# Substitutions in a minibinder designed against CheD

The target was the chemoreceptor glutamine deamidase CheD from Purpureocillium.

Target sequence: MPETKKNEVSMGDFDSRKVGESELFSKGFGTCVGVVVTGEPRRGGPTRFLLHLSLGSDWSEARKKWDEFVEAVEASGMRRMRGYLLTIDTTLAKDPDLANDDDLRSVAEGLEIDYRRVKENLQRLVGRDNVVHATHGFGKTTDMKVDENNVVTFNGKRM

Starting binder sequence: SEALEILREVLSEMGEGEEILDKVRSSAEYVYNYVNKHGSHLSPEEKREAIKRLFRILIRAAL

Predicted starting complex, target first:
């Protein structure tokens, strides 16, 4: 019986699992983007991928890891794929107590642009109507998991 | 990292412990980088104060 080494995906990384293998999970999502792609495997291939995408200061820093992820997903041969996206709810800048904070509004606008870009790229990968988008608040400890049956959750809630 | 040094400073000023740090770390790092990248019109002191103010908002949301 092979020893299971690690089923936690670190910030900035991605991993995949095949039929019969363990779940994947990642923790500590703040502004980073959580991405899961599930699908029907090609013979001997993975059924699920999880990416913990760090945005950095702009898309160019994130693009390299995103391109690696997409290449791996496409090479897997998975069919009938679904995508799951976890981001911060950028409407937090609309909170009445924070409405006049120009710095927070600026950051939220930047996040929204970056999140839209990731979402559009995920839609290209799996199909426009095959993406489920969930959001969480600033400063919350948020986890994302895809289990052995391709069920995707964040903080225990099914997406 | 400098973002984490500033975050710890703000946590100390607010009387909060290291337990909150893990909850806000990735958001704090994004905010730090964003302000430094897009705040070229600000002095280093102004950037630091903007970062600290935003960190206080992040920390309050995590409480």
């Amino acid at each position: 019986m092979p020893e299971t080494k690690k089923n936690e995906v670190s910030m900035g990384d991605f991993d995949s699992r095949k039929v019969g293998e363990s779940e994947l999970f990642s923790k500590g999502f703040g502004t980073c983007v959580g991405v899961v792609v599930t699908g029907e495997p090609r013979r001997g291939g993975p059924t699920r991928f999880l990416l913990h995408l760090s945005l950095g200061s702009d898309w160019s820093e994130a693009r390299k890891k995103w391109d690696e992820f997409v290449e791996a997903v496409e090479a897997s041969g998975m069919r009938r794929m679904r995508g799951y996206l976890l981001t911060i709810d950028t409407t937090l800048a609309k909170d009445p107590d924070l409405a006049n904070d120009d710095d927070l509004r600026s950051v939220a606008e930047g996040l929204e642009i970056d999140y839209r870009r990731v979402k559009e790229n995920l839609q290209r990968l799996v199909g426009r109507d095959n993406v489920v988008h969930a959001t969480h608040g600033f400063g919350k400890t948020t986890d994302m998991k895809v289990d052995e049956n391709n069920v995707v959750t964040f903080n225990g809630k099914r997406m | 990292s400098e973002a984490l040094e500033i975050l710890r400073e703000v946590l100390s000023e607010m009387g909060e412990g290291e337990e909150i740090l893990d909850k806000v770390r990735s958001s704090a790092e994004y905010v730090y980088n964003y302000v430094n990248k897009h705040g070229s019109h600000l002095s280093p002191e102004e950037k630091r104060e903007a970062i600290k103010r935003l960190f206080r908002i992040l920390i309050r949301a995590a409480l």

All structures and outcomes described here came from computational prediction, and none was confirmed by experiment.

## 1. K37T

The K37T mutant scored level with the starting design, which remained the working design. On binder helix 2, K37 had rested against target S57 and D58 and formed a salt bridge with the latter. Threonine cannot supply that charge, so the bridge appeared dispensable, although the mutant's own contacts could not be modelled reliably.

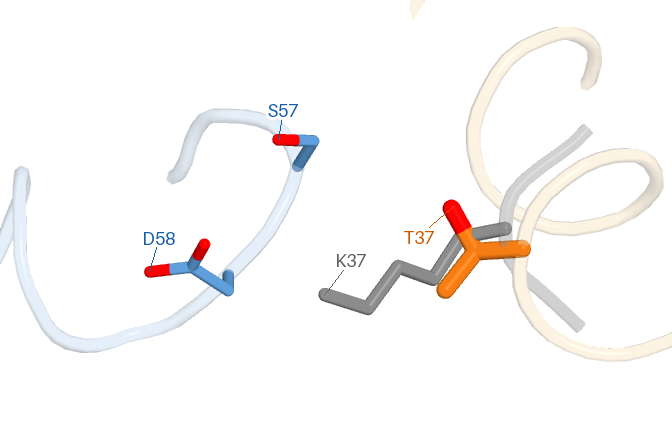
K37T near target S57 and D58, with the old side chain in gray, the new one in orange and target residues in blue. The close-ups each come from a single predicted structure, whose polar contacts are dashed; the description keeps to bonds found in a majority of the models.

## 2. Y30F/R53Q

Y30F/R53Q scored below the working design. Binder Y30, on helix 2, had lain against target T31, L55, V107 and L111 and hydrogen-bonded to D114, while binder R53, on helix 3, had formed salt bridges with target D101 and D103. The mutant's placement was uncertain. Losing the tyrosine hydroxyl, the positive charge or both could explain the decline, since each had served an acidic partner.

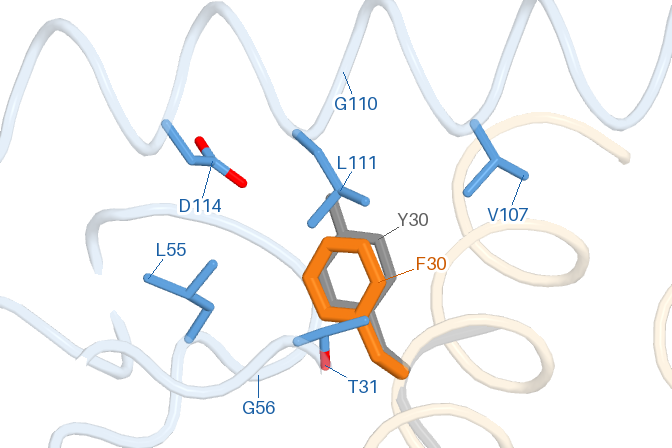
Y30F, laid onto the earlier design's pose, among target T31, L55, V107, L111 and D114.

## 3. S26L

With S26L, the binder scored below the working design. This helix 2 serine had hydrogen-bonded to the backbone of target G30 and, through its own backbone, to target T31. No dependable binding geometry emerged for the mutant, but a branched, nonpolar side chain probably suited the polar backbone of this loop poorly.

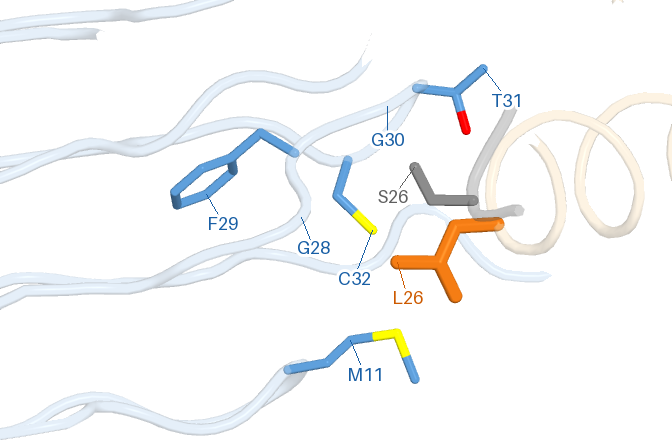
S26L beside target M11, G28, F29, G30, T31 and C32.

## 4. S27N/Y30A

The helix 2 pair S27N/Y30A scored below the working design. Binder S27 had only grazed target G30, T31 and I88, whereas binder Y30 had provided both hydrophobic contact and a hydrogen bond to target D114. Removal of the ring and its hydroxyl was the likelier cause, though the substitutions were not separated and the mutant could not be placed with confidence.

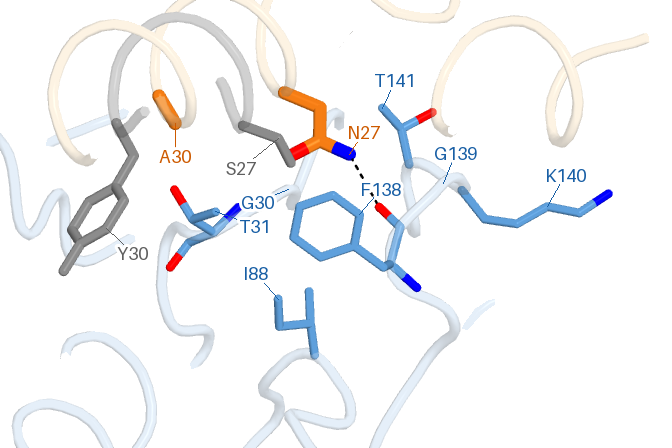
S27N and Y30A, shown with target G30, T31, I88 and F138 to T141.

## 5. I57R/A62K

Combining I57R and A62K on helix 3 gave a mutant that scored below the working design. Binder I57 had leaned on target L104, and binder A62 had made slight contact with target G139. The new contacts were unresolved. A charged arginine may have been a poor partner for the target leucine, but a penalty from the lysine could not be excluded.

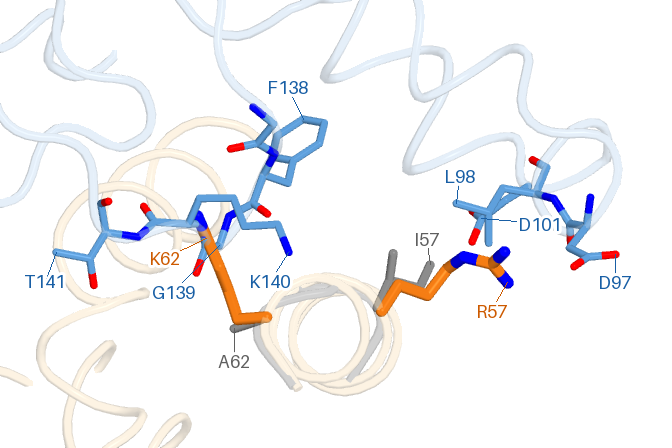
I57R/A62K, superimposed on the earlier design's pose, near target D97, L98, D101 and G137 to T141.

## 6. A61Q

A61Q scored above the working design and took its place. Near the end of binder helix 3, alanine had scarcely reached target F138 and K140. Glutamine lay against target L98 and G139, and its backbone hydrogen-bonded to K140, suggesting that the longer side chain helped seat this end of the helix. Elsewhere, binder Y30 gained a hydrogen bond to the backbone of target L111, and binder K37 lost its salt bridge to target D58.

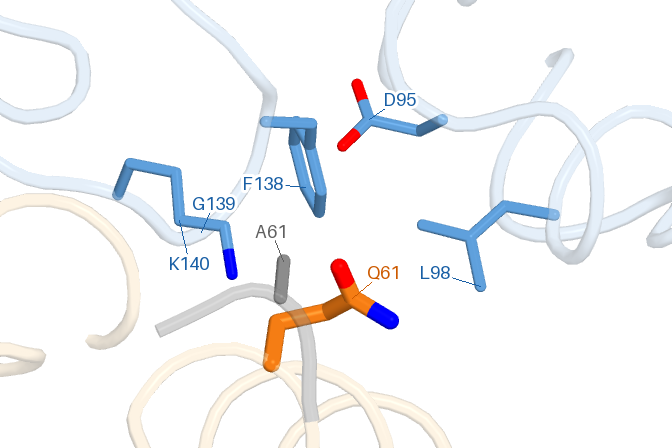
A61Q with target D95, L98, F138, G139 and K140.

## 7. K23N/Y34A

K23N/Y34A scored far below the working design, which now carried A61Q. On helix 2, binder Y34 had covered target S106, V107 and G110 and hydrogen-bonded to both the side chain and backbone of S106. Binder K23 had merely brushed target T141. Stripping the polar ring from the target helix probably mattered more, although neither substitution was tested alone and the mutant's position was unclear.

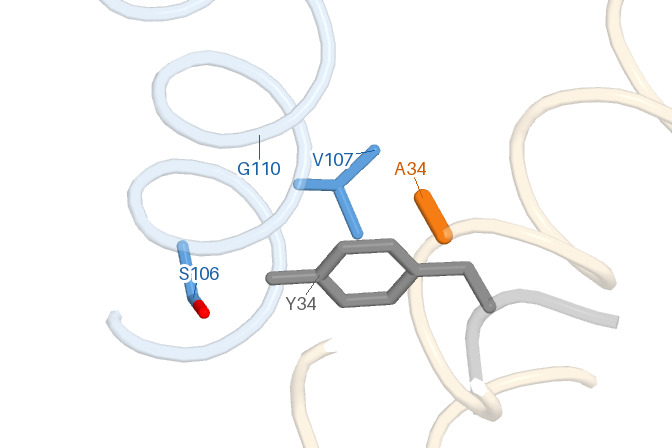
Y34A opposite target S106, V107 and G110.

## 8. V31F

V31F scored about the same as the working design and was not kept. Valine on binder helix 2 had been in marginal contact with target V107, whereas phenylalanine engaged L104, V107 and F138. The salt bridge from binder K37 to target D58 also returned. However, binder L58 lost contact with target F138, and binder Y30 lost its bond to the target L111 backbone, so gains and losses may have cancelled.

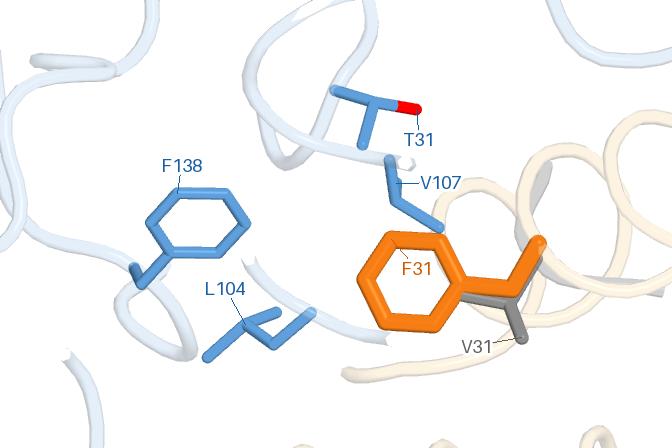
V31F among target T31, L104, V107 and F138.

## 9. R53K/L58N

The helix 3 mutant R53K/L58N scored far below the working design. Binder R53 had paired with target D101 and D103, and binder L58 had sat against target F138. Lysine kept the charge but may have spanned the aspartates less well than arginine's broad guanidinium group, while asparagine put a polar amide at a hydrophobic contact. With no trustworthy model of the complex, either or both could have been responsible.

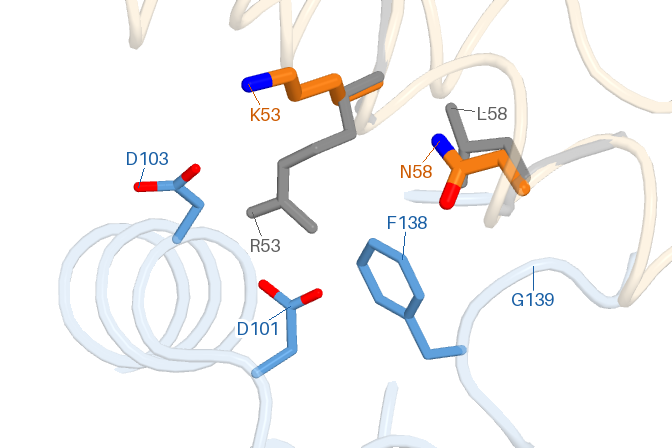
R53K/L58N, overlaid on the earlier design's pose, with target D101, D103, F138 and G139.

## 10. N33G

N33G scored on a par with the working design, which was retained. Asparagine on binder helix 2 had rested on target S57, and glycine kept only a trace of that contact. The interaction with this loop therefore seemed to contribute little.

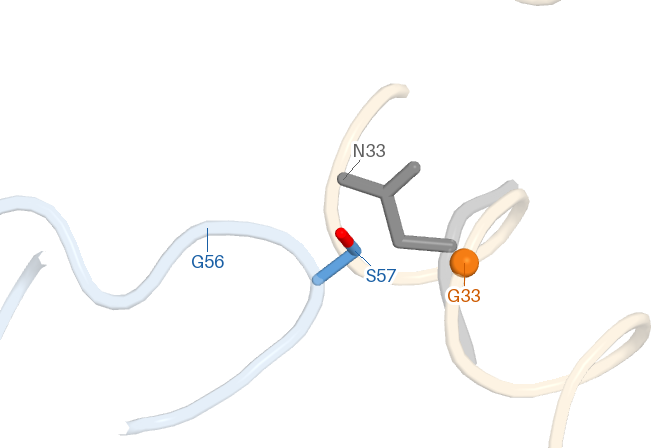
N33G next to target G56 and S57.

## 11. L58F

The L58F substitution scored neither clearly above nor below the working design and was not adopted. Phenylalanine preserved the binder's contact with target F138 and also reached target L104. The site apparently had room for a larger hydrophobic group without rewarding it.

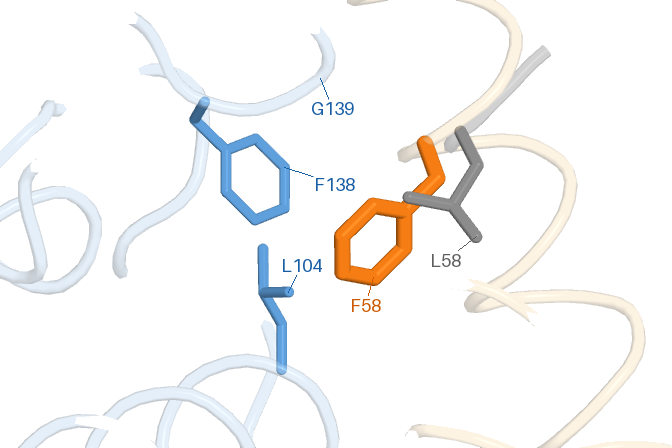
L58F beside target L104, F138 and G139.

## 12. Y34H/A50K

Y34H/A50K scored far above the working design, and both substitutions were carried forward with A61Q. Binder H34 kept the tyrosine's hydrogen bonds to target S106 and its contact with S106 and V107, but no longer covered G110. On helix 3, binder A50 had lacked a stable partner, whereas lysine reached target D103 and formed a salt bridge.

An added positive charge at the acidic patch already engaged by binder R53 was a plausible source of the gain. The smaller histidine ring may also have fitted the target helix better, and the pairing left their shares unknown.

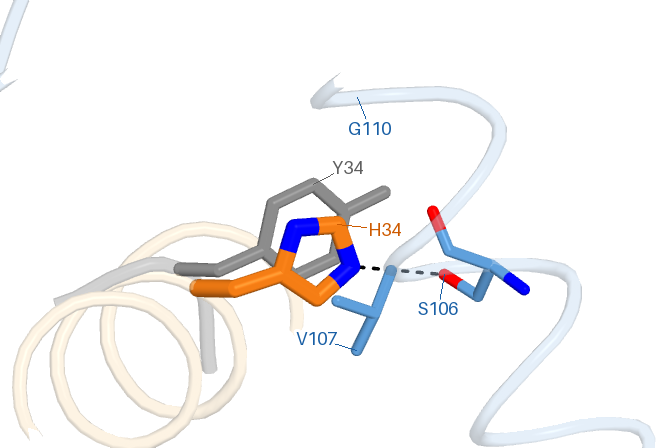
Y34H facing target S106, V107 and G110.

## 13. S26Q/E29V

S26Q/E29V scored level with the new working design and was set aside. Binder S26 had by then retained only its backbone hydrogen bond to target T31. Glutamine kept it, contacted target M11, G30 and C32, and hydrogen-bonded to H52 and the backbones of G28, G30, T31 and C32. Binder position 29, also on helix 2, had no lasting contact in either form, and binder Q61 lost its contact with target G139.

The contacts did not readily explain why so extensive a network brought no gain. Set beside S26L, which was made in an earlier design, the result suggested that polarity mattered more than small size at position 26.

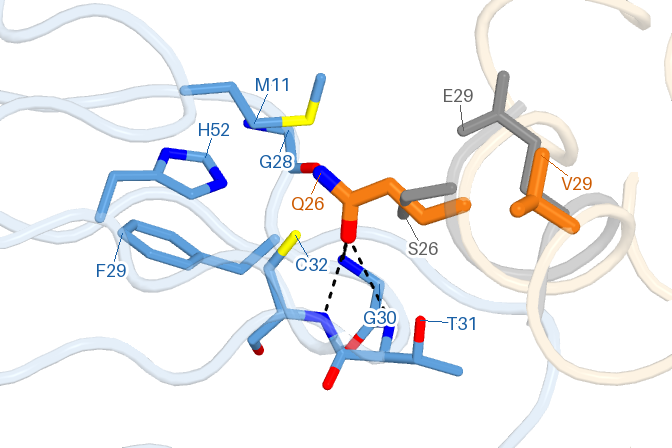
S26Q/E29V, shown with target M11, G28 to C32 and H52.

## 14. Q61N

Q61N scored below the working design. Asparagine, one methylene shorter, kept the backbone hydrogen bond to target K140 but lost the contacts with L98 and G139. New hydrogen bonds from binder S26 and N33 to the backbones of target T31 and G56, respectively, did not compensate. Together with A61Q, this pointed to side-chain reach as the useful property here.

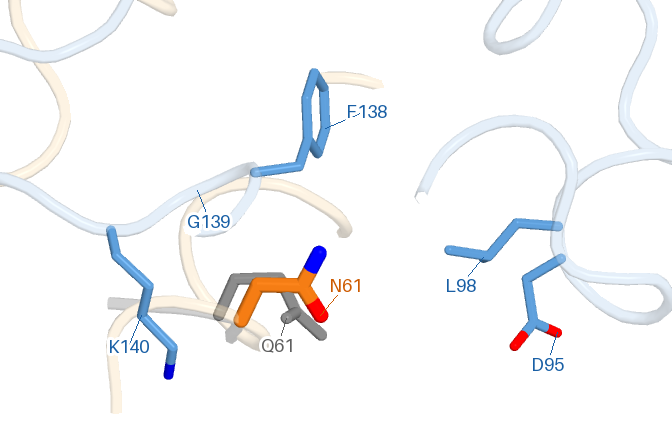
Q61N near target D95, L98, F138, G139 and K140.

## 15. L58I

With L58I, the binder scored much as the working design did, and leucine stayed. Isoleucine met target F138 just as leucine had. In line with L58F, the position seemed tolerant of different shapes among hydrophobic side chains.

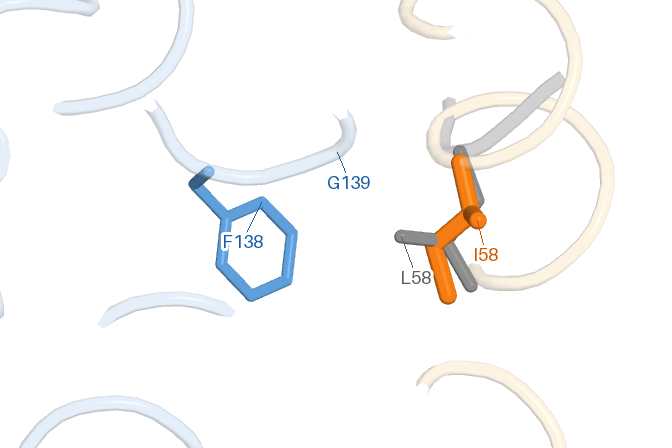
L58I alongside target F138 and G139.

## 16. E29V

E29V alone scored even with the working design and was not retained. Neither glutamate nor valine at this helix 2 position contacted the target consistently, which probably explained why removing the charge made no evident difference.

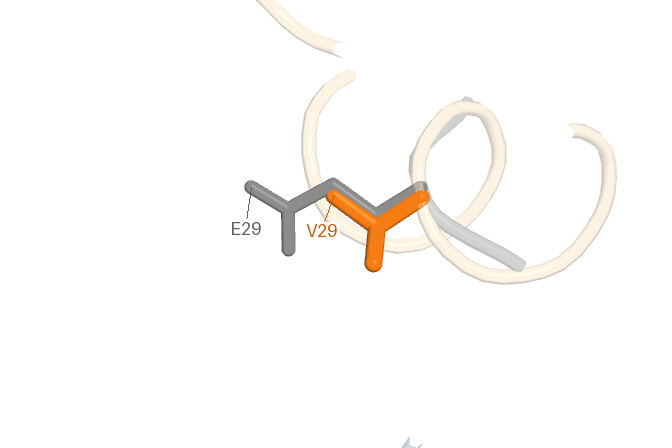
E29V on the binder, with no target residue close enough to be drawn.

## 17. P44A

The P44A mutant scored about the same as the working design, which was left unchanged. Position 44, on binder helix 3, formed no persistent target contact as either proline or alanine, consistent with a site outside the interface.

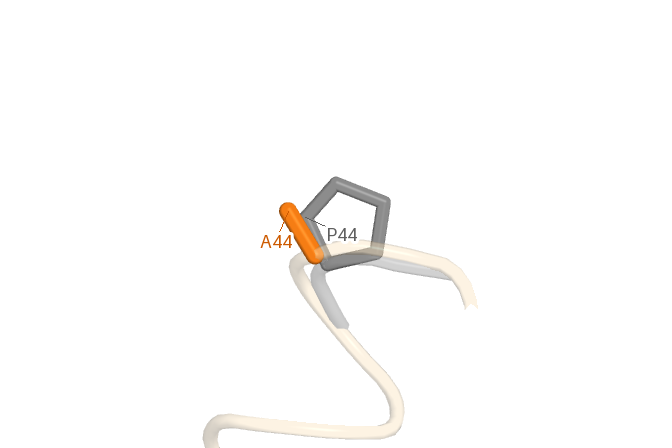
P44A on the binder, with no target residue within drawing range.

## 18. S27I/L54H

S27I/L54H scored far below the working design. Binder S27 had only skimmed target G30 and T31, while binder L54, on helix 3, had nestled against target D103 and L104. The mutant could not be positioned reliably. A polar imidazole may have disrupted the contact with target L104, or isoleucine may have crowded the target loop, and the two effects could not be distinguished.

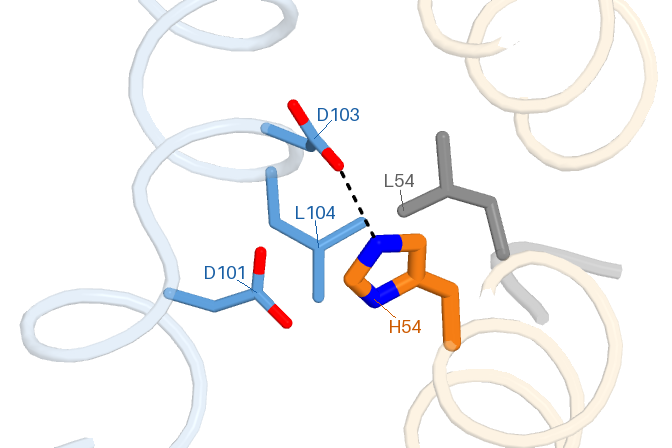
L54H with target D101, D103 and L104.

## Final design and target preferences

The best design was Y34H/A50K/Q61 in composition, carrying the substitutions Y34H/A50K/A61Q. It scored far above the starting design, and its interface was predicted with confidence.

Final binder sequence: SEALEILREVLSEMGEGEEILDKVRSSAEYVYNHVNKHGSHLSPEEKREKIKRLFRILIRQAL

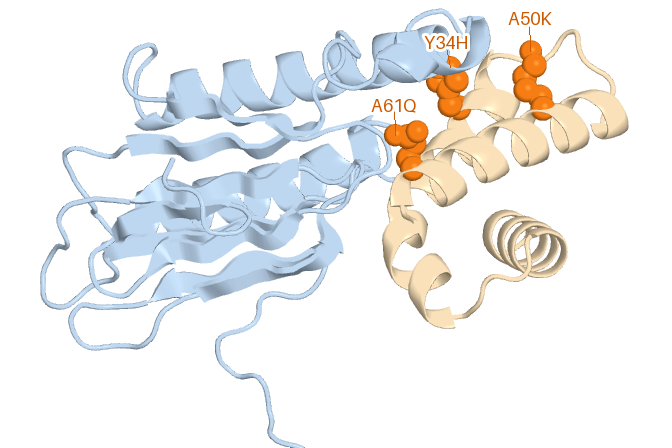
The final complex, with the target in pale blue, the binder in pale orange and the side chains that differ from the start as orange spheres.

On binder helix 2, the predictions favored rings that could also form hydrogen bonds: tyrosine at position 30, against target T31, L55, V107 and L111 and bonded to D114, and histidine or tyrosine at position 34, against target S106 and V107. Position 26 accepted polar serine or glutamine beside the target loop around G30.

On helix 3, they favored positive charge from K50 and R53 opposite the acidic patch of target D101 and D103, and hydrophobic L54 and I57 against target L104. Leucine, isoleucine and phenylalanine served equally at position 58, against target F138. Glutamine at position 61, long enough to reach target L98 and G139, was the only gain traced to a single substitution.

The predictions disfavored leucine at binder position 26 and the shorter alanine or asparagine at 61. Paired mutants also argued, less directly, against removing the ring at 30 or 34, dropping the Y30 hydroxyl, replacing R53 or S27, and placing polar or charged residues at 54, 57 or 58. The substitutions tried at 29, 31, 33, 37 and 44 made little difference, and extra modelled contacts alone did not ensure stronger predicted binding.